# Mutating a minibinder against 7,8-dihydroneopterin aldolase

Target, 7,8-dihydroneopterin aldolase (Terrabacteria group): MDGDVHDRIILEGMVFHGRHGVLPAERELGQPFIVDVELRLDLRPAGLSDDLAQTVDYGEVHRLAKQVVEGEPAGLTETVAERIASATLEEHPLVEVVRVKVKKPNVRLDDTVLDGSAVEILRRRP

Starting binder, 66 residues: DPEGARLLREFYDRAQAIVERSTPETRAEALARLEELAARYDARLPDRPEDVEWVLSFMRKQLRRR

Modelled complex:
């Protein structure tokens, strides 16, 4: 789309222990979820001014993701990703688009063992 | 089901100990021990085969990474 911001802040490979899933074992035991968050915003003002107010503190984004994954269990990984994206946009007005990927590393489908499955969503301001 | 949850946690903890004590040299033996352990908990949790298999699958993956 024309007018899209191409600059990005990227947090990759954040691991948090969560109890999301539809299986009782997942809810009872939990597992490590791997989260990536990518923020699209114009980074030029911060880069030129060295002013923290012109960017997003990725420590705050990490805290948001941690709170969601370690908080209220959801059945669907889609719900976890949506919660992270929504919280990020709500708390960080400078962010125009957020991309969230949530990976479940332990997935079994019948007799097949996967290296994992992931949900990746892209959300922009309404 | 508190009893089922307790037994599943017990299985998980015992399986984790096997993985943590393993070395690259003992990986095949550790895998065999995990499968034997899973069979015992299948018998104790006959209504929860997917949960027992979930734990086993999780531990197999952890074992491969060692």
């Amino acid at each position: 789309m024309d007018g899209d911001v191409h600059d990005r802040i990227i947090l990759e490979g954040m691991v948090f222990h969560g109890r999301h899933g539809v299986l009782p074992a997942e809810r009872e035991l939990g597992q490590p979820f791997i989260v990536d968050v990518e923020l699209r915003l114009d980074l030029r003002p911060a880069g030129l001014s060295d002013d923290l107010a012109q960017t997003v503190d990725y420590g705050e984004v990490h805290r948001l993701a941690k709170q969601v994954v370690e908080g209220e269990p959801a059945g669907l990984t889609e719900t976890v990703a949506e919660r992270i994206a929504s919280a990020t946009l709500e708390e960080h007005p400078l962010v125009e688009v957020v991309r969230v990927k949530v990976k479940k590393p332990n997935v079994r489908l019948d007799d097949t063992v996967l290296d994992g499955s992931a949900v990746e969503i892209l959300r922009r301001r309404p | 089901d508190p009893e089922g949850a307790r037994l599943l946690r017990e299985f998980y903890d015992r399986a984790q100990a096997i993985v943590e004590r393993s070395t690259p040299e003992t990986r095949a033996e550790a895998l065999a021990r995990l499968e034997e352990l899973a069979a015992r908990y299948d018998a104790r949790l006959p209504d929860r085969p997917e949960d027992v298999e979930w734990v086993l699958s999780f531990m197999r993956k952890q074992l491969r990474r060692r």

The site spans two stretches of the target. Leu23 to Pro32 includes a short helix with nonpolar Pro24, Ala25 and Leu29 beside acidic Glu28. Pro105 to Asp115 is a loop carrying Asn106, Arg108 and several aspartates. The binder's helix 1 meets the short helix, and its helix 3 reaches both stretches.

All structures and binding outcomes here are computed, not measured in the lab. Each step mutates the template, meaning the best design so far.

## Step 1: Asp51→Trp

If the binder undergoes Asp51→Trp, its complex with the target is predicted to form far less readily. Asp51 rests against target Pro24 and Ala25 and hydrogen-bonds to the Ala25 backbone. Tryptophan cannot accept that bond and is probably too bulky here. The variant has no reliable placement, and the template stays.

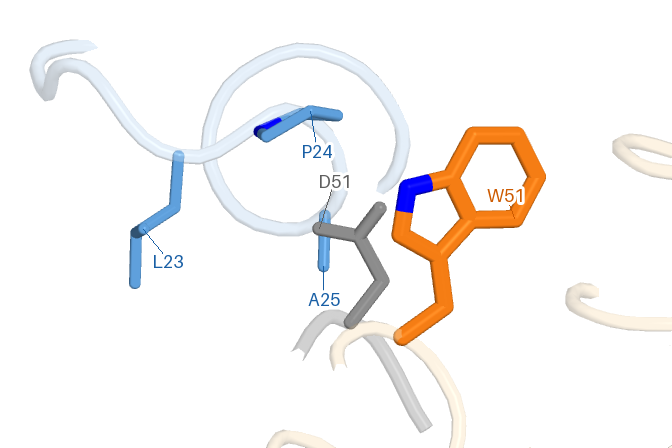
Asp51→Trp beside target Leu23, Pro24 and Ala25, with the old side chain gray, the new one orange and target residues blue. Only one of the repeated predictions is pictured each time, with dashes for its possible hydrogen bonds; the text follows the consensus of the predictions, so the two can differ.

## Step 2: Leu8→Tyr, Arg9→His, Tyr12→Phe

The predicted affinity conferred by Leu8→Tyr, Arg9→His and Tyr12→Phe trails the template's by far. All three original residues touch target Leu29, while Leu8 also meets Ala25 and Arg9 bonds to the Glu28 backbone. New rings at positions 8 and 9 may fit this patch poorly, but the variant's contacts are uncertain.

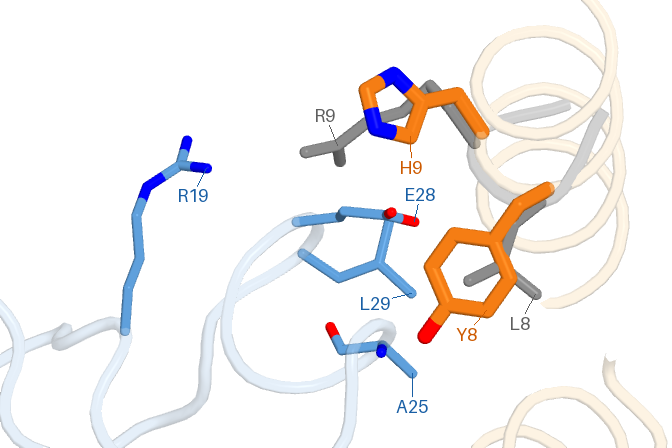
Arg9→His and Leu8→Tyr, overlaid on the template's pose, near target Arg19, Ala25, Glu28 and Leu29.

## Step 3: Ala5→Thr, Arg48→Glu, Arg64→Val

The variant with Ala5→Thr, Arg48→Glu and Arg64→Val is expected to engage the target far less strongly than the template does. Ala5 and Arg64 only graze the target, whereas Arg48 forms a salt bridge with target Glu28. With no dependable pose to inspect, charge reversal at 48 is the likeliest cause, though it is not tested alone.

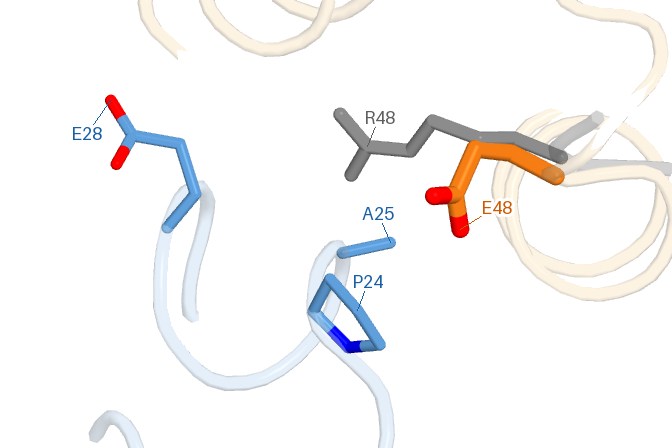
Arg48→Glu near target Pro24, Ala25 and Glu28.

## Step 4: Tyr12→Phe, Trp54→Tyr, Lys61→Phe

With Tyr12→Phe, Trp54→Tyr and Lys61→Phe, the complex is predicted to form far less readily. Tyr12 touches target Leu29, and Trp54 lies among target Leu23, Ala25, Glu26, Leu29, Gln31 and Asn106. Lys61 bonds to the target backbone at Pro105 and Asp115. A smaller ring at 54 and the missing amine at 61 could each explain why no clear pose emerges.

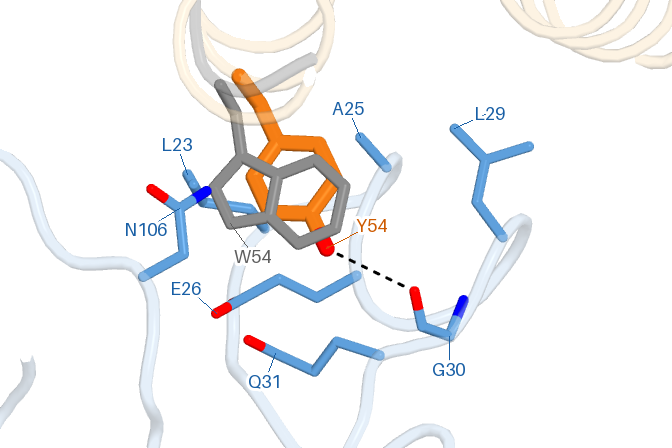
Trp54→Tyr among target Leu23, Ala25, Glu26, Leu29, Gln31 and Asn106.

## Step 5: Arg9→Lys, Asp51→His, Phe58→Met

The modelled affinity with Arg9→Lys, Asp51→His and Phe58→Met falls far below the template's. The mutations replace the groups that bond to the target's Glu28 and Ala25 backbones, along with the ring that rests on target Pro32 and Asn106. The new geometry is unresolved, but replacing Asp51 is already known to be costly in the predictions.

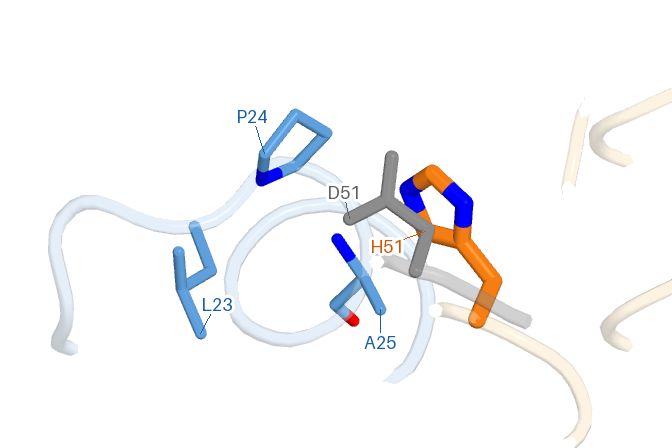
Asp51→His beside target Leu23, Pro24 and Ala25.

## Step 6: Arg9→Trp, Arg48→Tyr, Asp51→Glu

The variant with Arg9→Trp, Arg48→Tyr and Asp51→Glu is predicted to engage the target far less strongly. It loses both arginines that hold target Glu28 and cannot be placed with confidence. Glutamate keeps the charge at 51, but its extra length may misalign the bond to target Ala25.

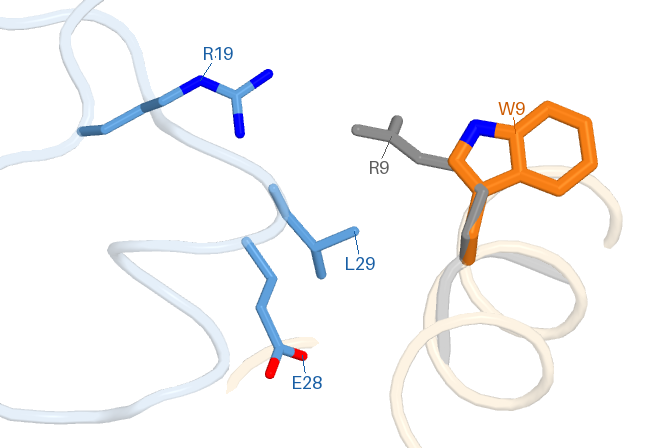
Arg9→Trp, overlaid on the template's pose, near target Arg19, Glu28 and Leu29.

## Step 7: Arg48→Glu, Glu53→His, Lys61→Gly

If the binder takes Arg48→Glu, Glu53→His and Lys61→Gly, the complex is expected to form far less readily. In the template, Arg48 and Glu53 form salt bridges with target Glu28 and Arg108, respectively, and Lys61 bonds to the target loop's backbone. Removing these polar links together, with a glycine that may loosen helix 3, plausibly explains the lack of a settled pose.

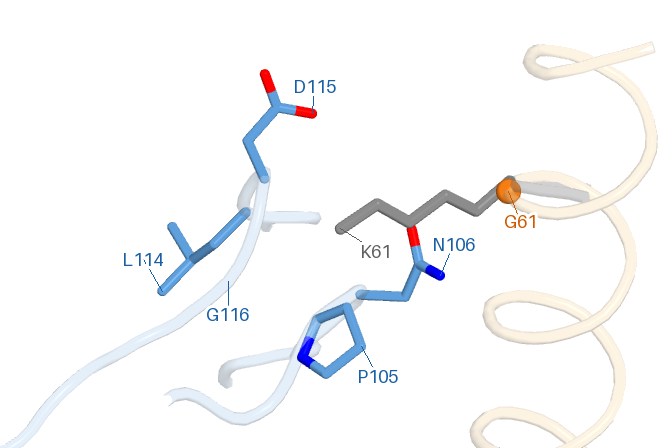
Lys61→Gly near target Pro105, Asn106, Leu114 and Asp115.

## Step 8: Arg9→Lys, Tyr12→Leu, Glu53→Asp

The computed affinity conferred by Arg9→Lys, Tyr12→Leu and Glu53→Asp roughly equals the template's. Lys9 and Leu12 still cover target Leu29, and Asp53 keeps the salt bridge to target Arg108. Position 9 loses its bond to the Glu28 backbone but also its close approach to the like-charged target Arg19, changes that may cancel. The starting design remains the template.

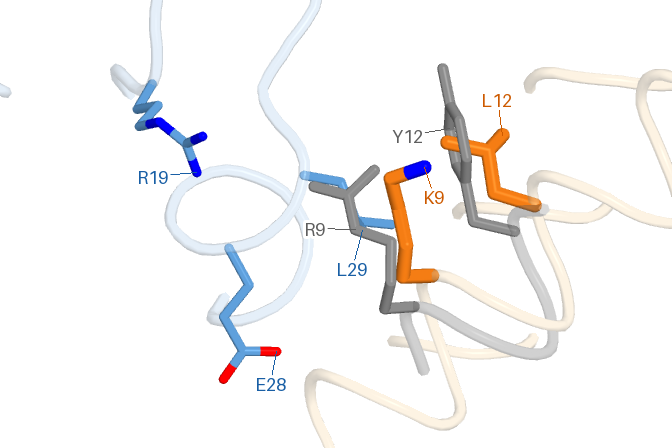
Arg9→Lys and Tyr12→Leu near target Arg19, Glu28 and Leu29.

## Step 9: Ala5→Pro, Leu8→Ala, Glu53→Asp

The variant with Ala5→Pro, Leu8→Ala and Glu53→Asp is modelled as engaging the target far less strongly. Its contacts cannot be read reliably, but Asp53 is tolerated in step 8, which points toward helix 1. Proline may distort that helix, and alanine lacks leucine's reach toward target Ala25 and Leu29.

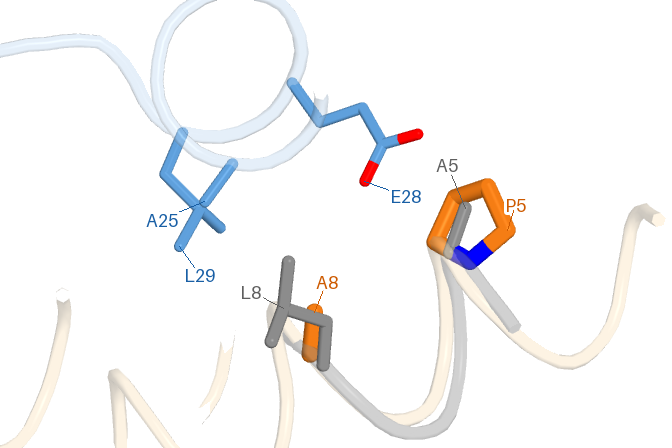
Leu8→Ala and Ala5→Pro beside target Ala25, Glu28 and Leu29.

## Step 10: Ala5→Ser

If the binder undergoes Ala5→Ser, the complex is predicted to form more readily. Alanine only brushes target Glu28, whereas serine hydrogen-bonds to it. The hydroxyl appears to give this acidic residue another partner while adding little bulk. This variant becomes the template.

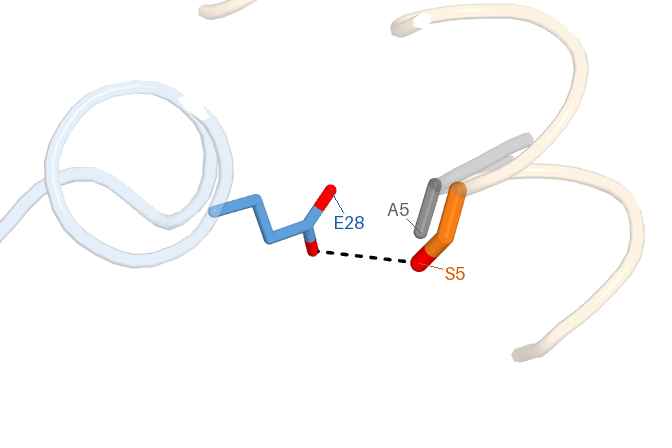
Ala5→Ser beside target Glu28.

## Step 11: Arg9→Gln, Glu50→Ile, Arg65→Phe

The predicted affinity conferred by Arg9→Gln, Glu50→Ile and Arg65→Phe trails the template's. Ile50 rests on target Leu23, which Glu50 hardly reaches. However, Gln9 keeps only the contact with target Leu29, and Phe65 gives up a salt bridge to target Asp115 without finding a steady partner. The polar losses seem to outweigh the added packing, and the template is kept.

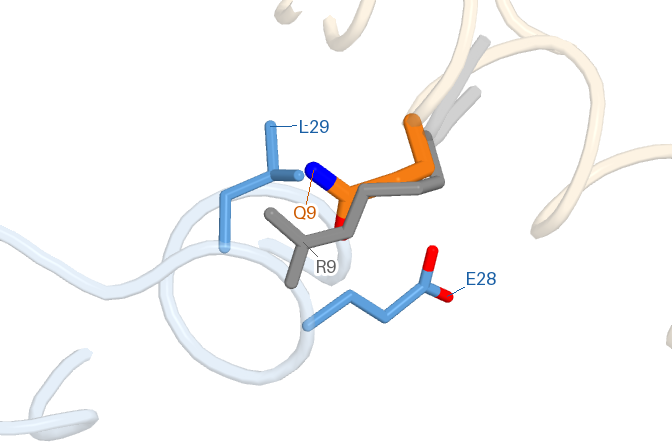
Arg9→Gln beside target Glu28 and Leu29.

## Step 12: Glu35→Arg, Phe58→Tyr, Lys61→His

The variant with Glu35→Arg, Phe58→Tyr and Lys61→His is expected to engage the target more strongly than the template does. Position 35, in helix 2, has no lasting target contact before or after, and Tyr58 keeps the packing on target Pro32 and Asn106. Lys61's salt bridge to target Asp115 and its bonds to the Pro105, Leu114 and Asp115 backbones disappear. His61 instead lies on target Asn106 and bonds to the Val107 backbone.

Neighbouring contacts shift too. Binder Trp54 and Ser57 release Asn106, and Gln62 bonds to it. Ser57 now touches target Arg108, and binder Arg65 bonds to the Pro105 backbone. Helix 3 may fit the loop better this way, though no single mutation can be credited. All three enter the template.

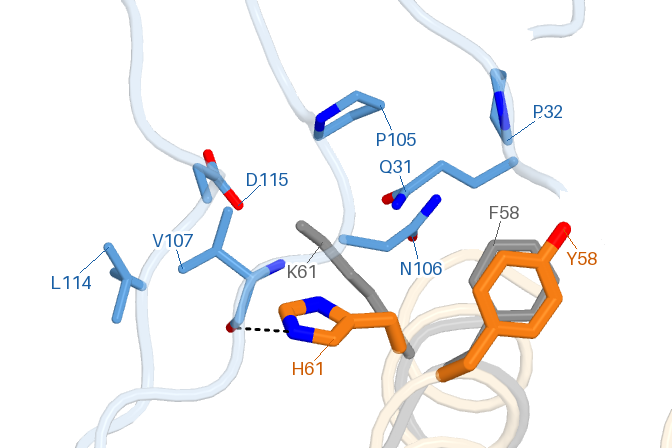
Lys61→His and Phe58→Tyr near target Pro32, Pro105, Asn106, Val107 and Asp115.

## Step 13: Tyr12→Phe

With Tyr12→Phe alone, the complex is predicted to form about as readily. Either ring covers target Leu29, so the hydroxyl seems dispensable. Binder Glu53 stops packing against target Arg108 at no evident cost. The template keeps Tyr12.

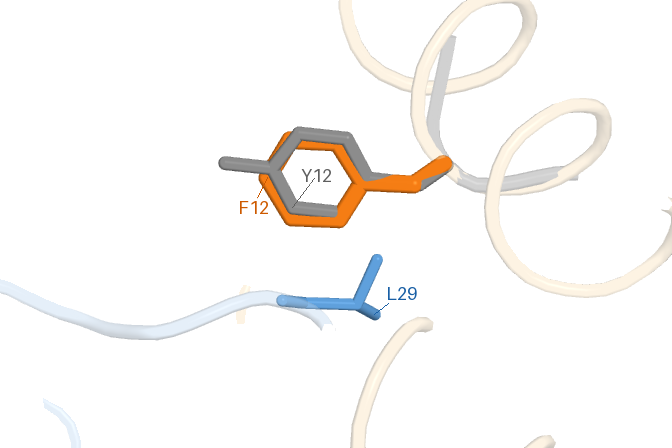
Tyr12→Phe beside target Leu29.

## Step 14: Ala38→Val, Leu56→Phe, Ser57→Trp

The modelled affinity with Ala38→Val, Leu56→Phe and Ser57→Trp falls below the template's. Trp57 touches target Arg108 as serine does, while binder His61 loses its bond to the Val107 backbone. Positions 38 and 56 make no steady target contact in either form, so their larger side chains may disturb the binder's own packing. These mutations are set aside.

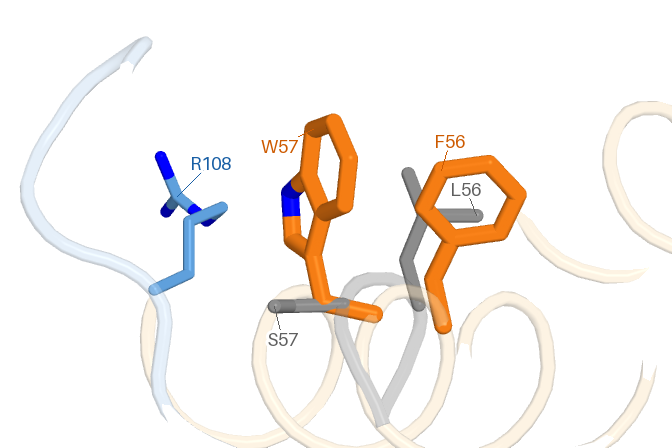
Ser57→Trp and Leu56→Phe with target Arg108.

## Step 15: Tyr12→Phe, Asp42→Arg, Ser57→Trp

The variant with Tyr12→Phe, Asp42→Arg and Ser57→Trp is predicted to engage the target more strongly. Phe12 stays on target Leu29, and position 42 remains without a steady target partner. Trp57 now spans target Arg108 and Asp111. Binder Glu50 also gains a salt bridge to Arg108, and Arg65 a bond to the target's Asp115 backbone.

The indole's wider coverage of the loop may help, but Trp57 is also present in step 14, so any benefit seems to depend on the accompanying mutations. This variant becomes the template.

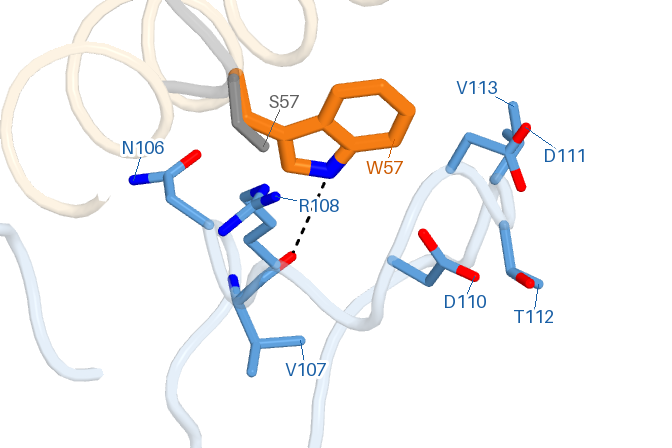
Ser57→Trp beside the target loop, including Asn106, Arg108, Asp111 and Val113.

## Step 16: Leu8→Gly

If the binder undergoes Leu8→Gly, the complex is expected to form far less readily. Glycine removes the side chain covering target Ala25 and Leu29 and may also weaken helix 1. No trustworthy pose results, and the template keeps leucine.

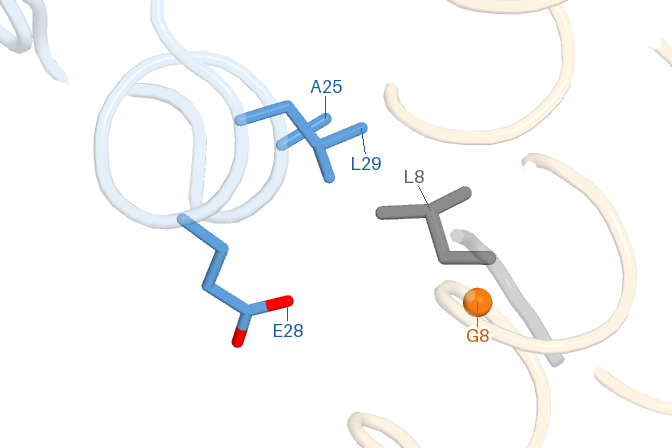
Leu8→Gly near target Ala25, Glu28 and Leu29.

## Step 17: Leu8→Asp

The computed affinity conferred by Leu8→Asp trails the template's by far. In the template's geometry, aspartate would put a charge against nonpolar target Ala25 and Leu29, near acidic Glu28. The variant's own pose is uncertain, but the glycine and aspartate results together suggest a need for leucine's hydrophobic packing.

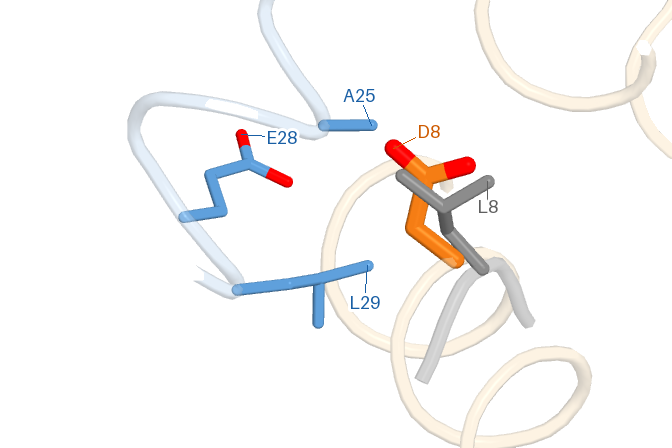
Leu8→Asp near target Ala25, Glu28 and Leu29.

## Final design

The best design comes from step 15 and is predicted to bind far better than the start, with a confidently modelled interface. It carries Ala5→Ser, Tyr12→Phe, Glu35→Arg, Asp42→Arg, Ser57→Trp, Phe58→Tyr and Lys61→His.

Final binder: DPEGSRLLREFFDRAQAIVERSTPETRAEALARLRELAARYRARLPDRPEDVEWVLWYMRHQLRRR

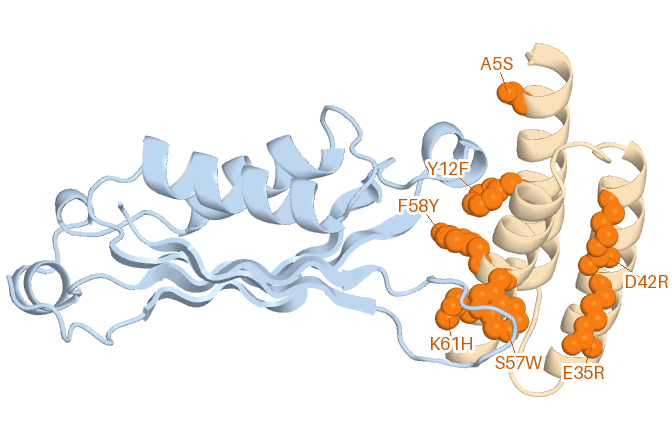
The whole final complex, with the target pale blue, the binder pale orange and side chains that differ from the start as orange spheres.

## What this target wants from a binder

At the target's short helix, the predictions favor nonpolar packing bordered by hydrogen bonds. Single mutations give the clearest evidence: binder Leu8 on Ala25 and Leu29, Asp51 at the Ala25 backbone, and Ser5 at Glu28. Combined mutations also suggest keeping Trp54 against this helix and Arg48 opposite Glu28. Binder position 12 is more permissive, accepting tyrosine, phenylalanine or leucine against Leu29.

At the target's loop, the favored design mixes rings with polar partners, although these are never tested singly. Binder Tyr58 and His61 lie on Asn106, Gln62 bonds to it, and Arg65 bonds to the loop backbone. Trp57 and acidic residues at 50 and 53 meet target Arg108.

The predictions argue against glycine or aspartate at binder position 8 and tryptophan at 51. Less directly, they disfavor other replacements at those positions, an acid at 48, a smaller ring at 54, and side chains unable to hydrogen-bond at 61 or 65.